# Nanobody variants against dihydrodipicolinate reductase

Target, dihydrodipicolinate reductase from Rhodobacterales: MTRIFFGFAAAIAILTLQTTTASSDDFTRITTKQQYVKLIVGKRWHVGDGYALAKRNGKLTGEFGGKELVGVWAWRNKMWCRTLETHAKDTDCQIISVNGKQMRIVKNQGQGDIQIMTRK

Starting nanobody, numbered sequentially along the chain: QVQLVESGGGLVQPGGSLRLSCVASGFTLKSDTMNWFRQAPGKEREFVAGVDIKGGTTYYADSVKGRFTVSRDDAKNTVYLQMNSLKPEDTGVYYCKRSGPFSDDDLWGQGTQVTVSS

The two are predicted to dock like this:
């Protein structure tokens, strides 16, 4: 009587799903006035309970810290430049990028801090 | 009485690690974008890392990507900067900043010194 051993080496192919994590770098830079007007103008962009509203005519309005925002904006050298009559009462040129309902602002001509604003 | 206080700086060898903390007092972090800046001797302050108000989105200067991690713990009113694989060029004073939409609403910490030297 011969004992027959059947060894089945079941190779369990563990399919490891490599999940791609969402990158914070999926923003697309706005480089032209036309892109800015299409994507940003006429919409309320929020930080906390405050918001900014850029108008096609170059006016900047909104509310921050319970105070009315008043200013102007212009597109210069692939950057968004604004001058405030309220709040800081200064001029700053900023790099603008978008990701759907999020706008990323890099202040001081791209050398400053990052601000995120959200469209509702 | 509104302030940011950094801590955790020090002297470390190249390749070492440090964890900076930034404790907020006088306000709650929930609605604020928080940023880390640094200033090397003879240079202007430069952006290092930032974290969004929801804590899910982080941003890094190219010089620190993959080595530094910014995070926040809103229950402790604290922002962290984990610095790994430190280099001599990371030497400087590190500042925590609560960024307002405009400069008149910015709040800066006093800074903490980081020195990377063999």
């Amino acid at each position: 009587m011969t004992r027959i051993f059947f060894g089945f080496a079941a190779a369990i192919a563990i399919l490891t799903l490599q999940t791609t994590t969402a990158s914070s770098d999926d923003f697309t830079r706005i480089t032209t006035k036309q892109q800015y007007v299409k994507l940003i103008v006429g919409k309320r962009w929020h930080v906390g309970d405050g918001y900014a509203l850029a108008k096609r005519n170059g006016k900047l309005t909104g509310e921050f810290g319970g105070k009315e925002l008043v200013g102007v904006w212009a597109w210069r050298n692939k950057m968004w430049c604004r001058t405030l009559e309220t709040h800081a009462k200064d001029t700053d040129c900023q790099i603008i990028s978008v990701n759907g309902k999020q706008m990323r602002i890099v202040k001081n001509q791209g050398q400053g801090d990052i601000q995120i604003m959200t469209r509702k | 009485q509104v302030q940011l206080v950094e801590s955790g700086g020090g002297l470390v060898q190249p390749g070492g690690s440090l964890r900076l903390s930034c404790v907020a007092s006088g306000f709650t972090l929930k609605s604020d974008t928080m940023n880390w800046f640094r200033q090397a001797p003879g240079k202007e302050r430069e952006f290092v890392a930032g974290v969004d108000i929801k804590g899910g989105t982080t941003y890094y200067a190219d010089s620190v990507k993959g080595r530094f991690t910014v995070s926040r713990d809103d229950a402790k009113n604290t922002v962290y900067l984990q610095m790994n694989s430190l280099k001599p060029e990371d030497t400087g004073v590190y500042y925590c900043k609560r960024s307002g939409p405009f400069s008149d609403d910015d709040l800066w910490g006093q800074g903490t010194q980081v020195t990377v030297s063999s």

All structures and binding effects described here were computed, not measured.

## 1. Asp52Met and Phe102Ile

With Asp52Met and Phe102Ile, the binder's engagement with the target was predicted to be impaired. In the starting design, the first incumbent, CDR2 residue Asp52 lay against target Ile116, and CDR3 residue Phe102 against target Phe64, Leu69, Leu84 and His87. The variant could not be placed reliably, and neither edit could be singled out.

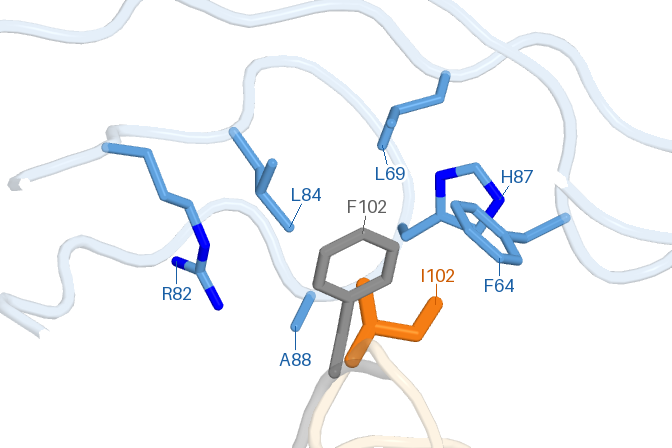
Phe102Ile near target Phe64, Leu69, Leu84 and His87, with the old side chain gray, the new one orange and target residues blue. In every panel, a dashed line is a polar contact in that particular model; only those that persist from model to model count as bonds in the text.

## 2. Thr57Pro and Lys97Arg

Thr57Pro and Lys97Arg together rendered the modelled binder far less potent than the incumbent. Thr57 in CDR2 had no consistent contact, whereas Lys97 in CDR3 formed a salt bridge with target Asp113. No dependable complex emerged. Arginine's broader tip may have fitted that site poorly, or proline may have distorted CDR2.

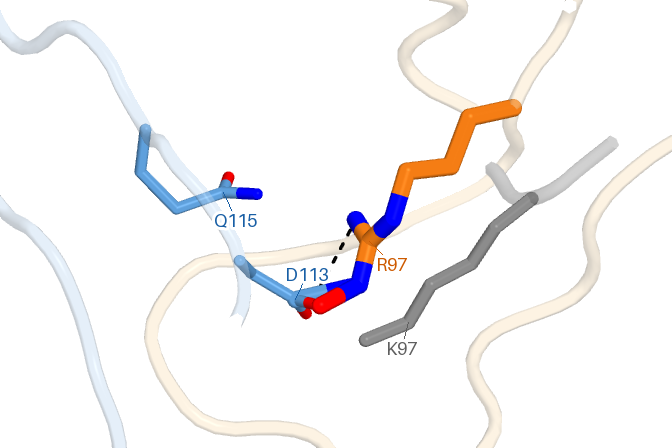
Lys97Arg with target Asp113 and Gln115.

## 3. Tyr59Arg and Phe102Glu

The variant carrying Tyr59Arg and Phe102Glu was classified as strongly reducing predicted affinity, and its position on the target was uncertain. Tyr59 in CDR2 had rested on target Arg104, Ile114 and Ile116. Either edit could have been costly: arginine would bring like charge toward Arg104, and glutamate would put a charge into the largely hydrophobic patch that held Phe102.

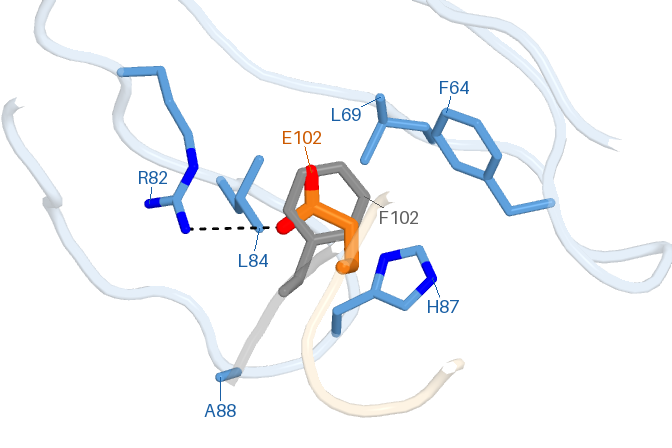
Phe102Glu beside target Phe64, Leu69, Arg82 and Leu84.

## 4. Thr57Ser

According to the prediction, the Thr57Ser variant bound about as well as the incumbent, which was retained. Threonine had no stable partner, and serine only grazed target Gln102. Removing a methyl group at this peripheral position apparently mattered little.

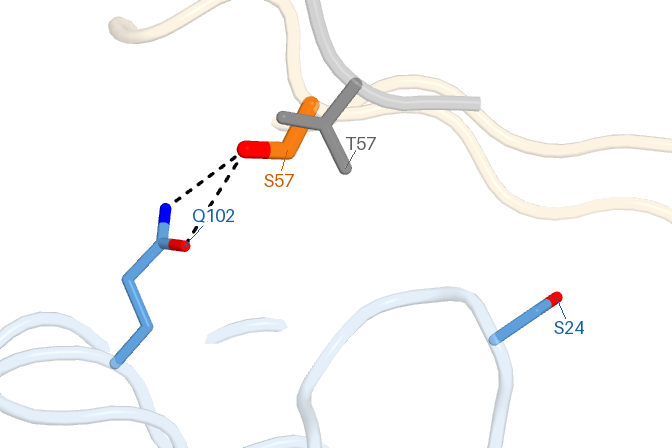
Thr57Ser with target Ser24 and Gln102.

## 5. Phe102Leu

When the binder took on Phe102Leu, its predicted engagement was essentially preserved. Leucine reached the same target residues, Phe64, Leu69, Leu84 and His87, although binder Asp104 lost its hydrogen bond to the backbone of target Ala88. The patch thus seemed not to require an aromatic ring. The edit was not adopted.

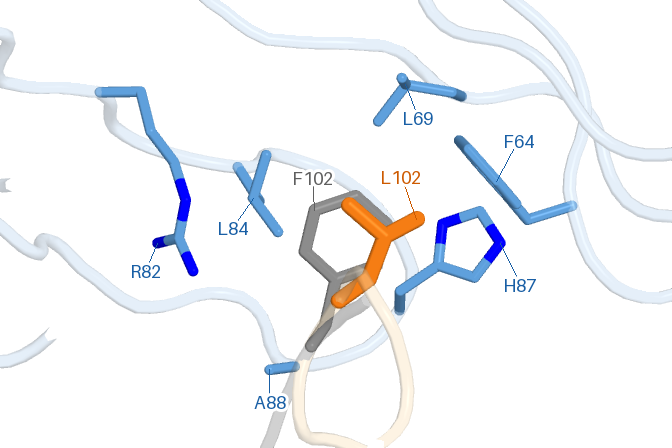
Phe102Leu among target Phe64, Leu69, Leu84 and His87.

## 6. Asp106Gln

Asp106Gln made the binder less potent than the incumbent in the computation. Asp106 in CDR3 had sat near the like charge of target Asp113, so a neutral amide might have relieved repulsion. Instead, the variant had no well-defined binding mode, a result the contacts did not explain.

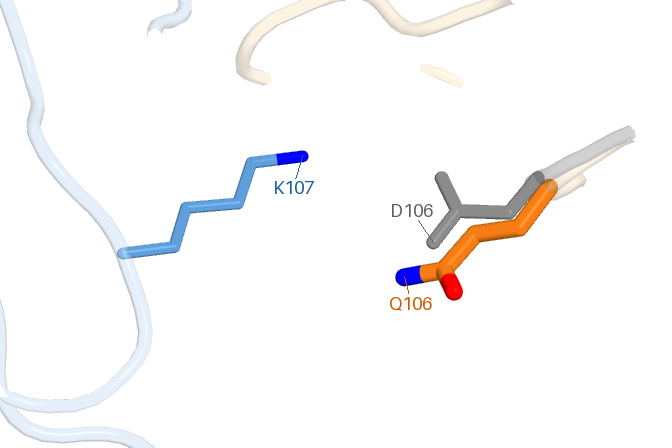
Asp106Gln, overlaid on the earlier design's pose, with target Lys107.

## 7. Asn35Tyr

The prediction classed Asn35Tyr as affinity-reducing. Asn35 in CDR1 had pressed against target Asp113, as did binder Phe37 and Lys97. With tyrosine, no reliable complex was obtained, possibly because this crowded polar site could not accommodate a large ring.

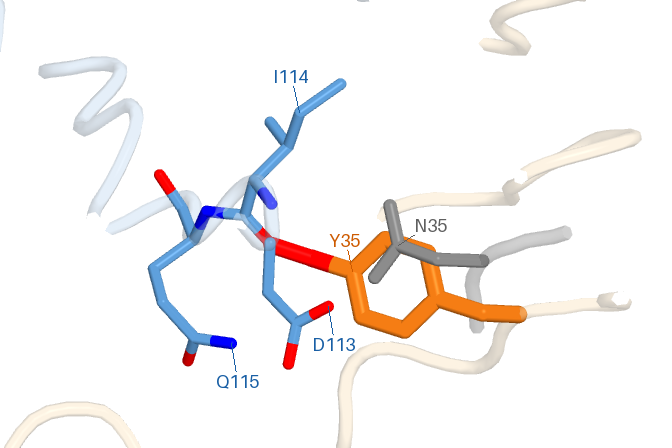
Asn35Tyr with target Asp113, Ile114 and Gln115.

## 8. Tyr59Trp and Asp104Trp

The Tyr59Trp and Asp104Trp variant was predicted to bind better and became the incumbent. Trp59 kept tyrosine's contacts with target Arg104 and Ile114 but exchanged Ile116 for Val106. In CDR3, Trp104 still met target His87 but lacked aspartate's packing and backbone hydrogen bond with Ala88. Binder Phe102 left His87 and gained target Ala52, Leu60 and Trp80. Greater hydrophobic burial may have helped, though this variant did not separate the edits.

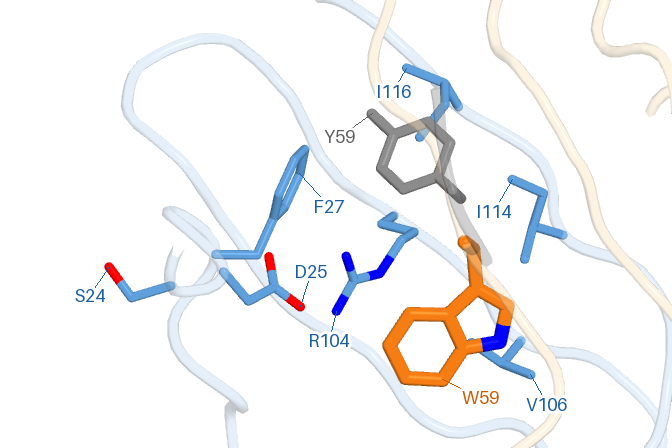
Tyr59Trp with target Arg104, Val106, Ile114 and Ile116.

## 9. Asn35Leu

With Asn35Leu, modelled engagement was severely impaired. In the incumbent, Asn35 both touched target Asp113 and hydrogen-bonded to the backbone of Ile114. Leucine is similar in size but cannot form that bond, and the variant found no convincing placement. Together with the tyrosine result, this suggested a need for a compact polar side chain.

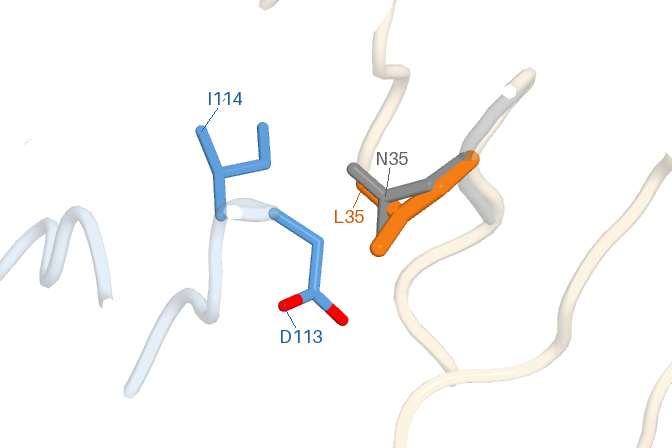
Asn35Leu, overlaid on the earlier design's pose, with target Asp113 and Ile114.

## 10. Ser31Asn and Thr58Ile

Ser31Asn and Thr58Ile left the binder about equally potent in the prediction, and the incumbent stood. In CDR1, Ser31 had brushed target Val47 and Gly48, while asparagine settled against Gly48. In CDR2, isoleucine lost threonine's marginal contact with target Arg104. Both positions appeared peripheral, although opposing effects could have cancelled.

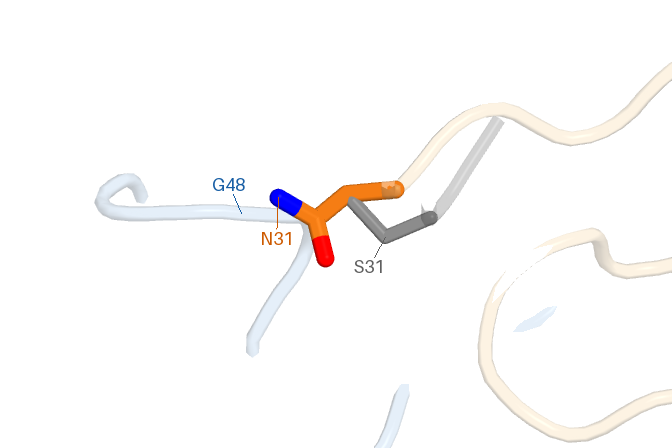
Ser31Asn with target Gly48.

## 11. Trp104Ala

Trp104Ala fell into the affinity-reducing class of predictions. Alanine still touched target His87, but with far less surface than an indole offers. Binder Thr33 lost its hydrogen bond to target Gln115, and Lys97 approached the like charge of target Lys107. A new backbone hydrogen bond from binder Phe102 to target Arg82 apparently did not compensate. The comparison supported a contribution from the tryptophan itself.

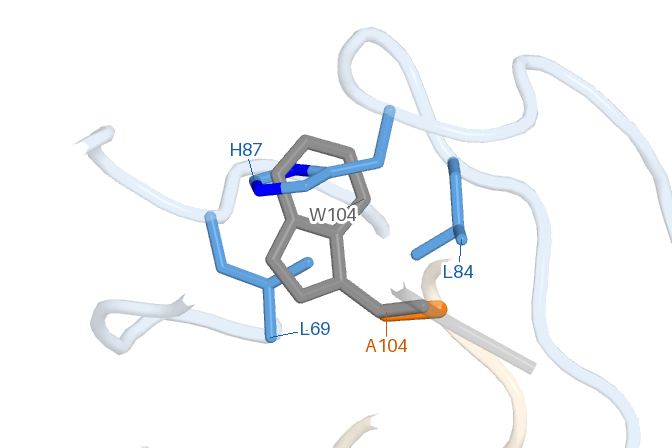
Trp104Ala, with the old binder overlaid on the new pose, near target Leu69, Leu84 and His87.

## 12. Asp52Phe and Ser99Asn

According to the prediction, the Asp52Phe and Ser99Asn variant bound worse than the incumbent. Phe52 added target Gln102 to the existing Ile116 contact. In CDR3, Asn99 kept serine's hydrogen bond to target Asp113 and added others to Gln115 and the Ile114 backbone. However, binder Gly100 lost its backbone hydrogen bond to target Lys107, and Phe102 withdrew from target Ala52 and Leu60. The local gains may have come at the expense of how CDR3 was seated.

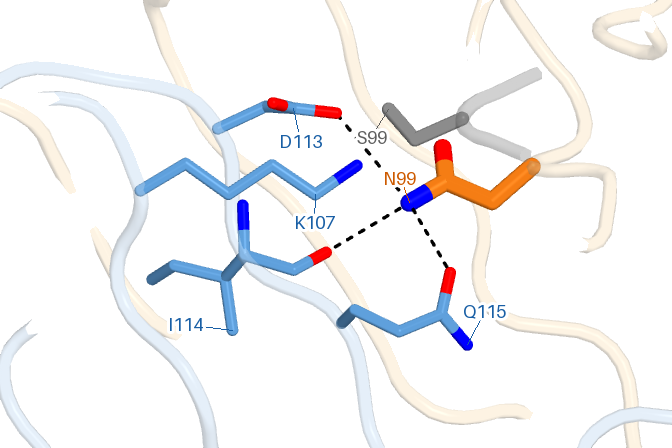
Ser99Asn with target Lys107, Asp113, Ile114 and Gln115.

## 13. Phe102Met

On taking Phe102Met, the binder showed enhanced predicted engagement, and this variant became the incumbent. Methionine retained target Phe64, Leu69 and Leu84 while giving up Ala52, Leu60 and Trp80, so the extent of contact did not explain the gain. Its flexible, unbranched chain may have conformed to the patch better than a rigid ring or the branched leucine tried earlier.

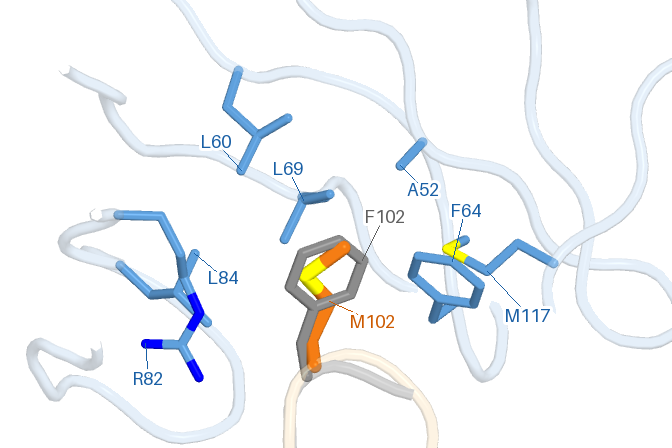
Phe102Met with target Ala52, Leu60, Phe64, Leu69 and Leu84.

## 14. Ser103Phe

Ser103Phe rendered the binder far less potent in the model. This CDR3 serine had only skimmed target Arg82, Ala88 and Lys107, and the variant gave no trustworthy complex. A bulky ring between binder Met102 and Trp104 may have prevented the loop from settling, despite the serine's modest role.

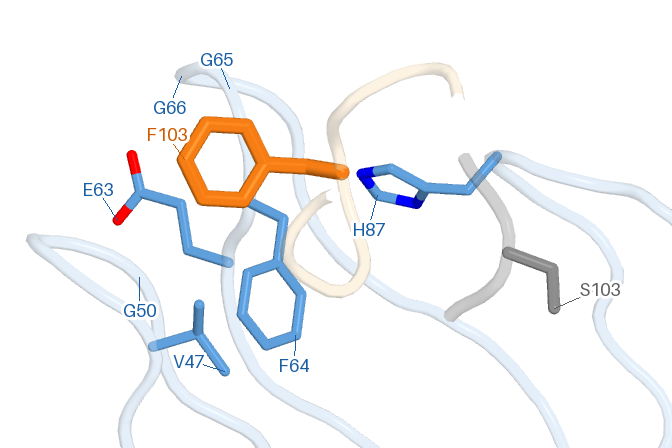
Ser103Phe, overlaid on the earlier design's pose, near target Phe64, Gly65 and His87.

## 15. Trp59Ser

Trp59Ser was computed to be affinity-enhancing and was carried forward. By this stage, Trp59 rested only on target Ile114, and serine kept that contact. The contacts offered no clear reason for the gain, but the large ring appeared dispensable, consistent with the earlier double-tryptophan variant owing its advantage to position 104.

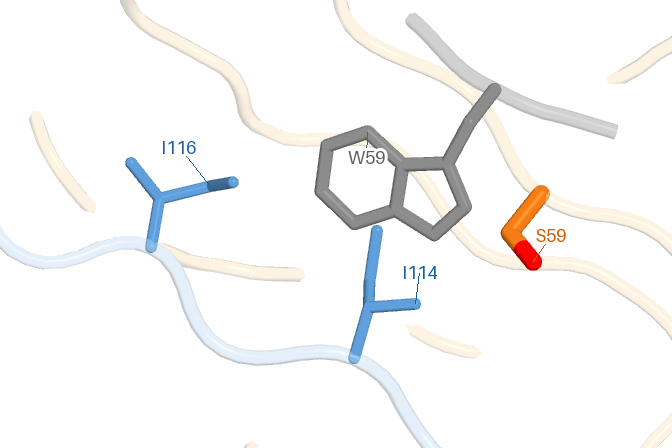
Trp59Ser with target Ile114 and Ile116.

## 16. Pro101Leu and Ser103Pro

The Pro101Leu and Ser103Pro variant was predicted to bind far worse than the incumbent. In CDR3, Pro101 had lain on target Val47 and Phe64; leucine met Phe64 and Leu69 instead. Pro103 made no lasting contact in place of serine's faint ones. The binder shifted, and its Thr33 traded a hydrogen bond with target Gln115 for one with the Ile116 backbone. Because proline restricts the backbone, moving it along the loop may have reshaped CDR3.

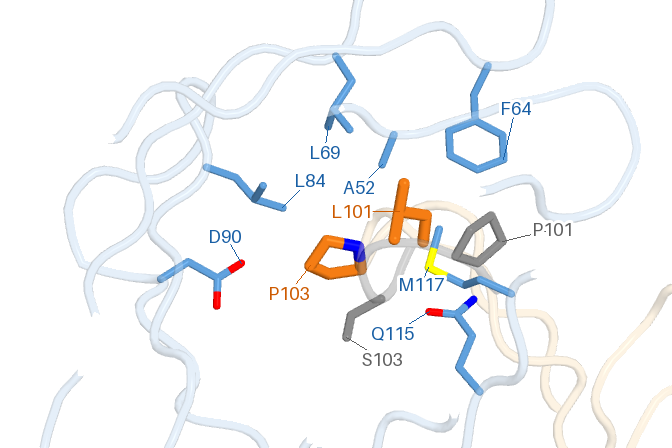
Pro101Leu and Ser103Pro with target Phe64, Leu69, Leu84 and Met117.

## 17. Asp52Trp

With Asp52Trp, engagement was expected to be enhanced, and the variant replaced the incumbent. Aspartate had touched only target Ile116, whereas tryptophan spanned Gln102, Ile116 and Thr118. A broad ring probably covered this strand surface better than a short carboxylate. The earlier methionine and phenylalanine variants at this position each carried a second edit, so neither had tested it alone.

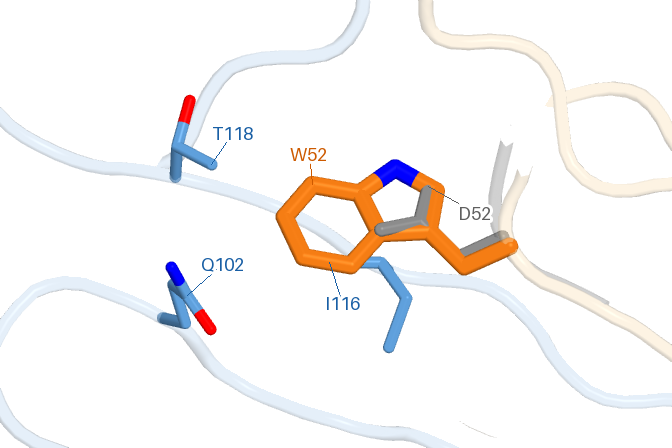
Asp52Trp with target Gln102, Ile116 and Thr118.

## 18. Gly100Thr and Ser103Pro

Gly100Thr and Ser103Pro made the modelled binder more potent, and both entered the incumbent. In CDR3, Thr100 kept glycine's backbone hydrogen bond to target Lys107 and added one to Gln115. Pro103 replaced serine's glancing contacts with packing against target Leu84. Binder Pro101 gained target Gln115 and Met117, although Lys97 came near target Lys107. Both edits limit backbone freedom and may have stabilized the bound loop. Their shares were unresolved, but Pro103 was evidently tolerated when Pro101 remained.

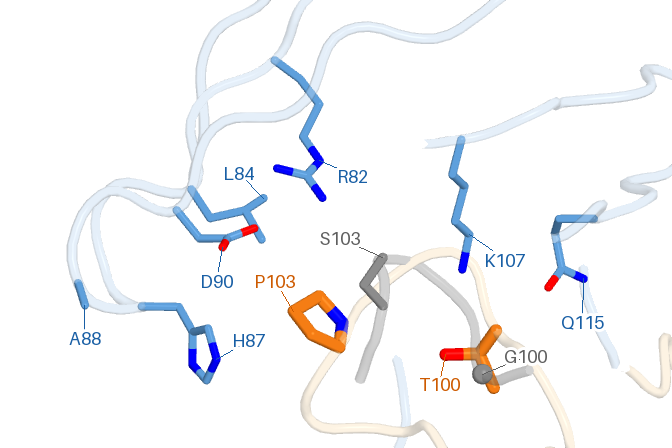
Gly100Thr and Ser103Pro with target Leu84, Lys107 and Gln115.

## 19. Gly50Lys and Thr57Ile

The combination of Gly50Lys and Thr57Ile was classified as sharply reducing predicted affinity. In CDR2, Gly50 had just reached target Ile114, and Thr57 by now rested on target Asp25. The variant could not be positioned with confidence. A long, charged lysine may have lacked room beside Ile114, or isoleucine may have suited Asp25 poorly.

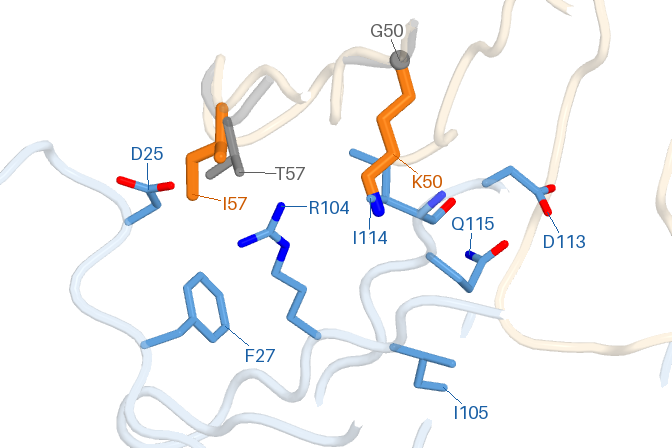
Gly50Lys and Thr57Ile, overlaid on the earlier design's pose, with target Asp25, Arg104 and Ile114.

## The best design and what the target favored

The best design was variant 18: QVQLVESGGGLVQPGGSLRLSCVASGFTLKSDTMNWFRQAPGKEREFVAGVWIKGGTTSYADSVKGRFTVSRDDAKNTVYLQMNSLKPEDTGVYYCKRSTPMPWDDLWGQGTQVTVSS

It differed from the start by Asp52Trp, Tyr59Ser, Gly100Thr, Phe102Met, Ser103Pro and Asp104Trp. Its interface was modelled with confidence, and it was predicted to bind far better than the starting nanobody.

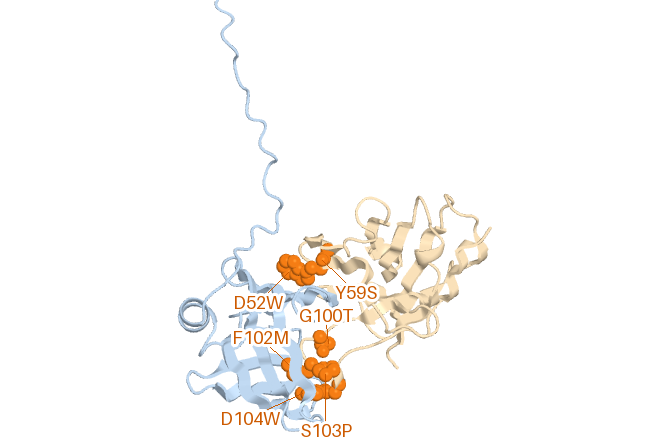
The final complex, with the target pale blue, the binder pale orange and side chains that differ from the start as orange spheres.

The predictions favored a polar anchor on the target strand running from Asp113 to Ile116. Binder Lys97 supplied a salt bridge and Ser99 a hydrogen bond to Asp113, with framework Phe37 and Phe47 packed alongside. Thr33 and a compact, polar Asn35 bonded to the strand's backbone, while the Thr100 backbone engaged target Lys107 and Gln115. In CDR2, a broad tryptophan at 52 suited target Gln102 and Ile116, and a small serine was preferred to tryptophan at 59.

On the hydrophobic patch around target Phe64, Leu69 and Leu84, the predictions favored a flexible methionine at binder position 102, flanked by prolines. A large aromatic side chain was preferred at 104, where tryptophan finally lay against target Phe64, Lys67, Leu69 and His87 and hydrogen-bonded to the Phe64 backbone.

The predictions disfavored leucine or tyrosine at binder position 35, phenylalanine at 103, alanine at 104 and glutamine at 106. With less certainty, since these edits came only in pairs, they also argued against introducing charge at 50, 59 or 102 and against replacing Lys97, Ser99 or Pro101.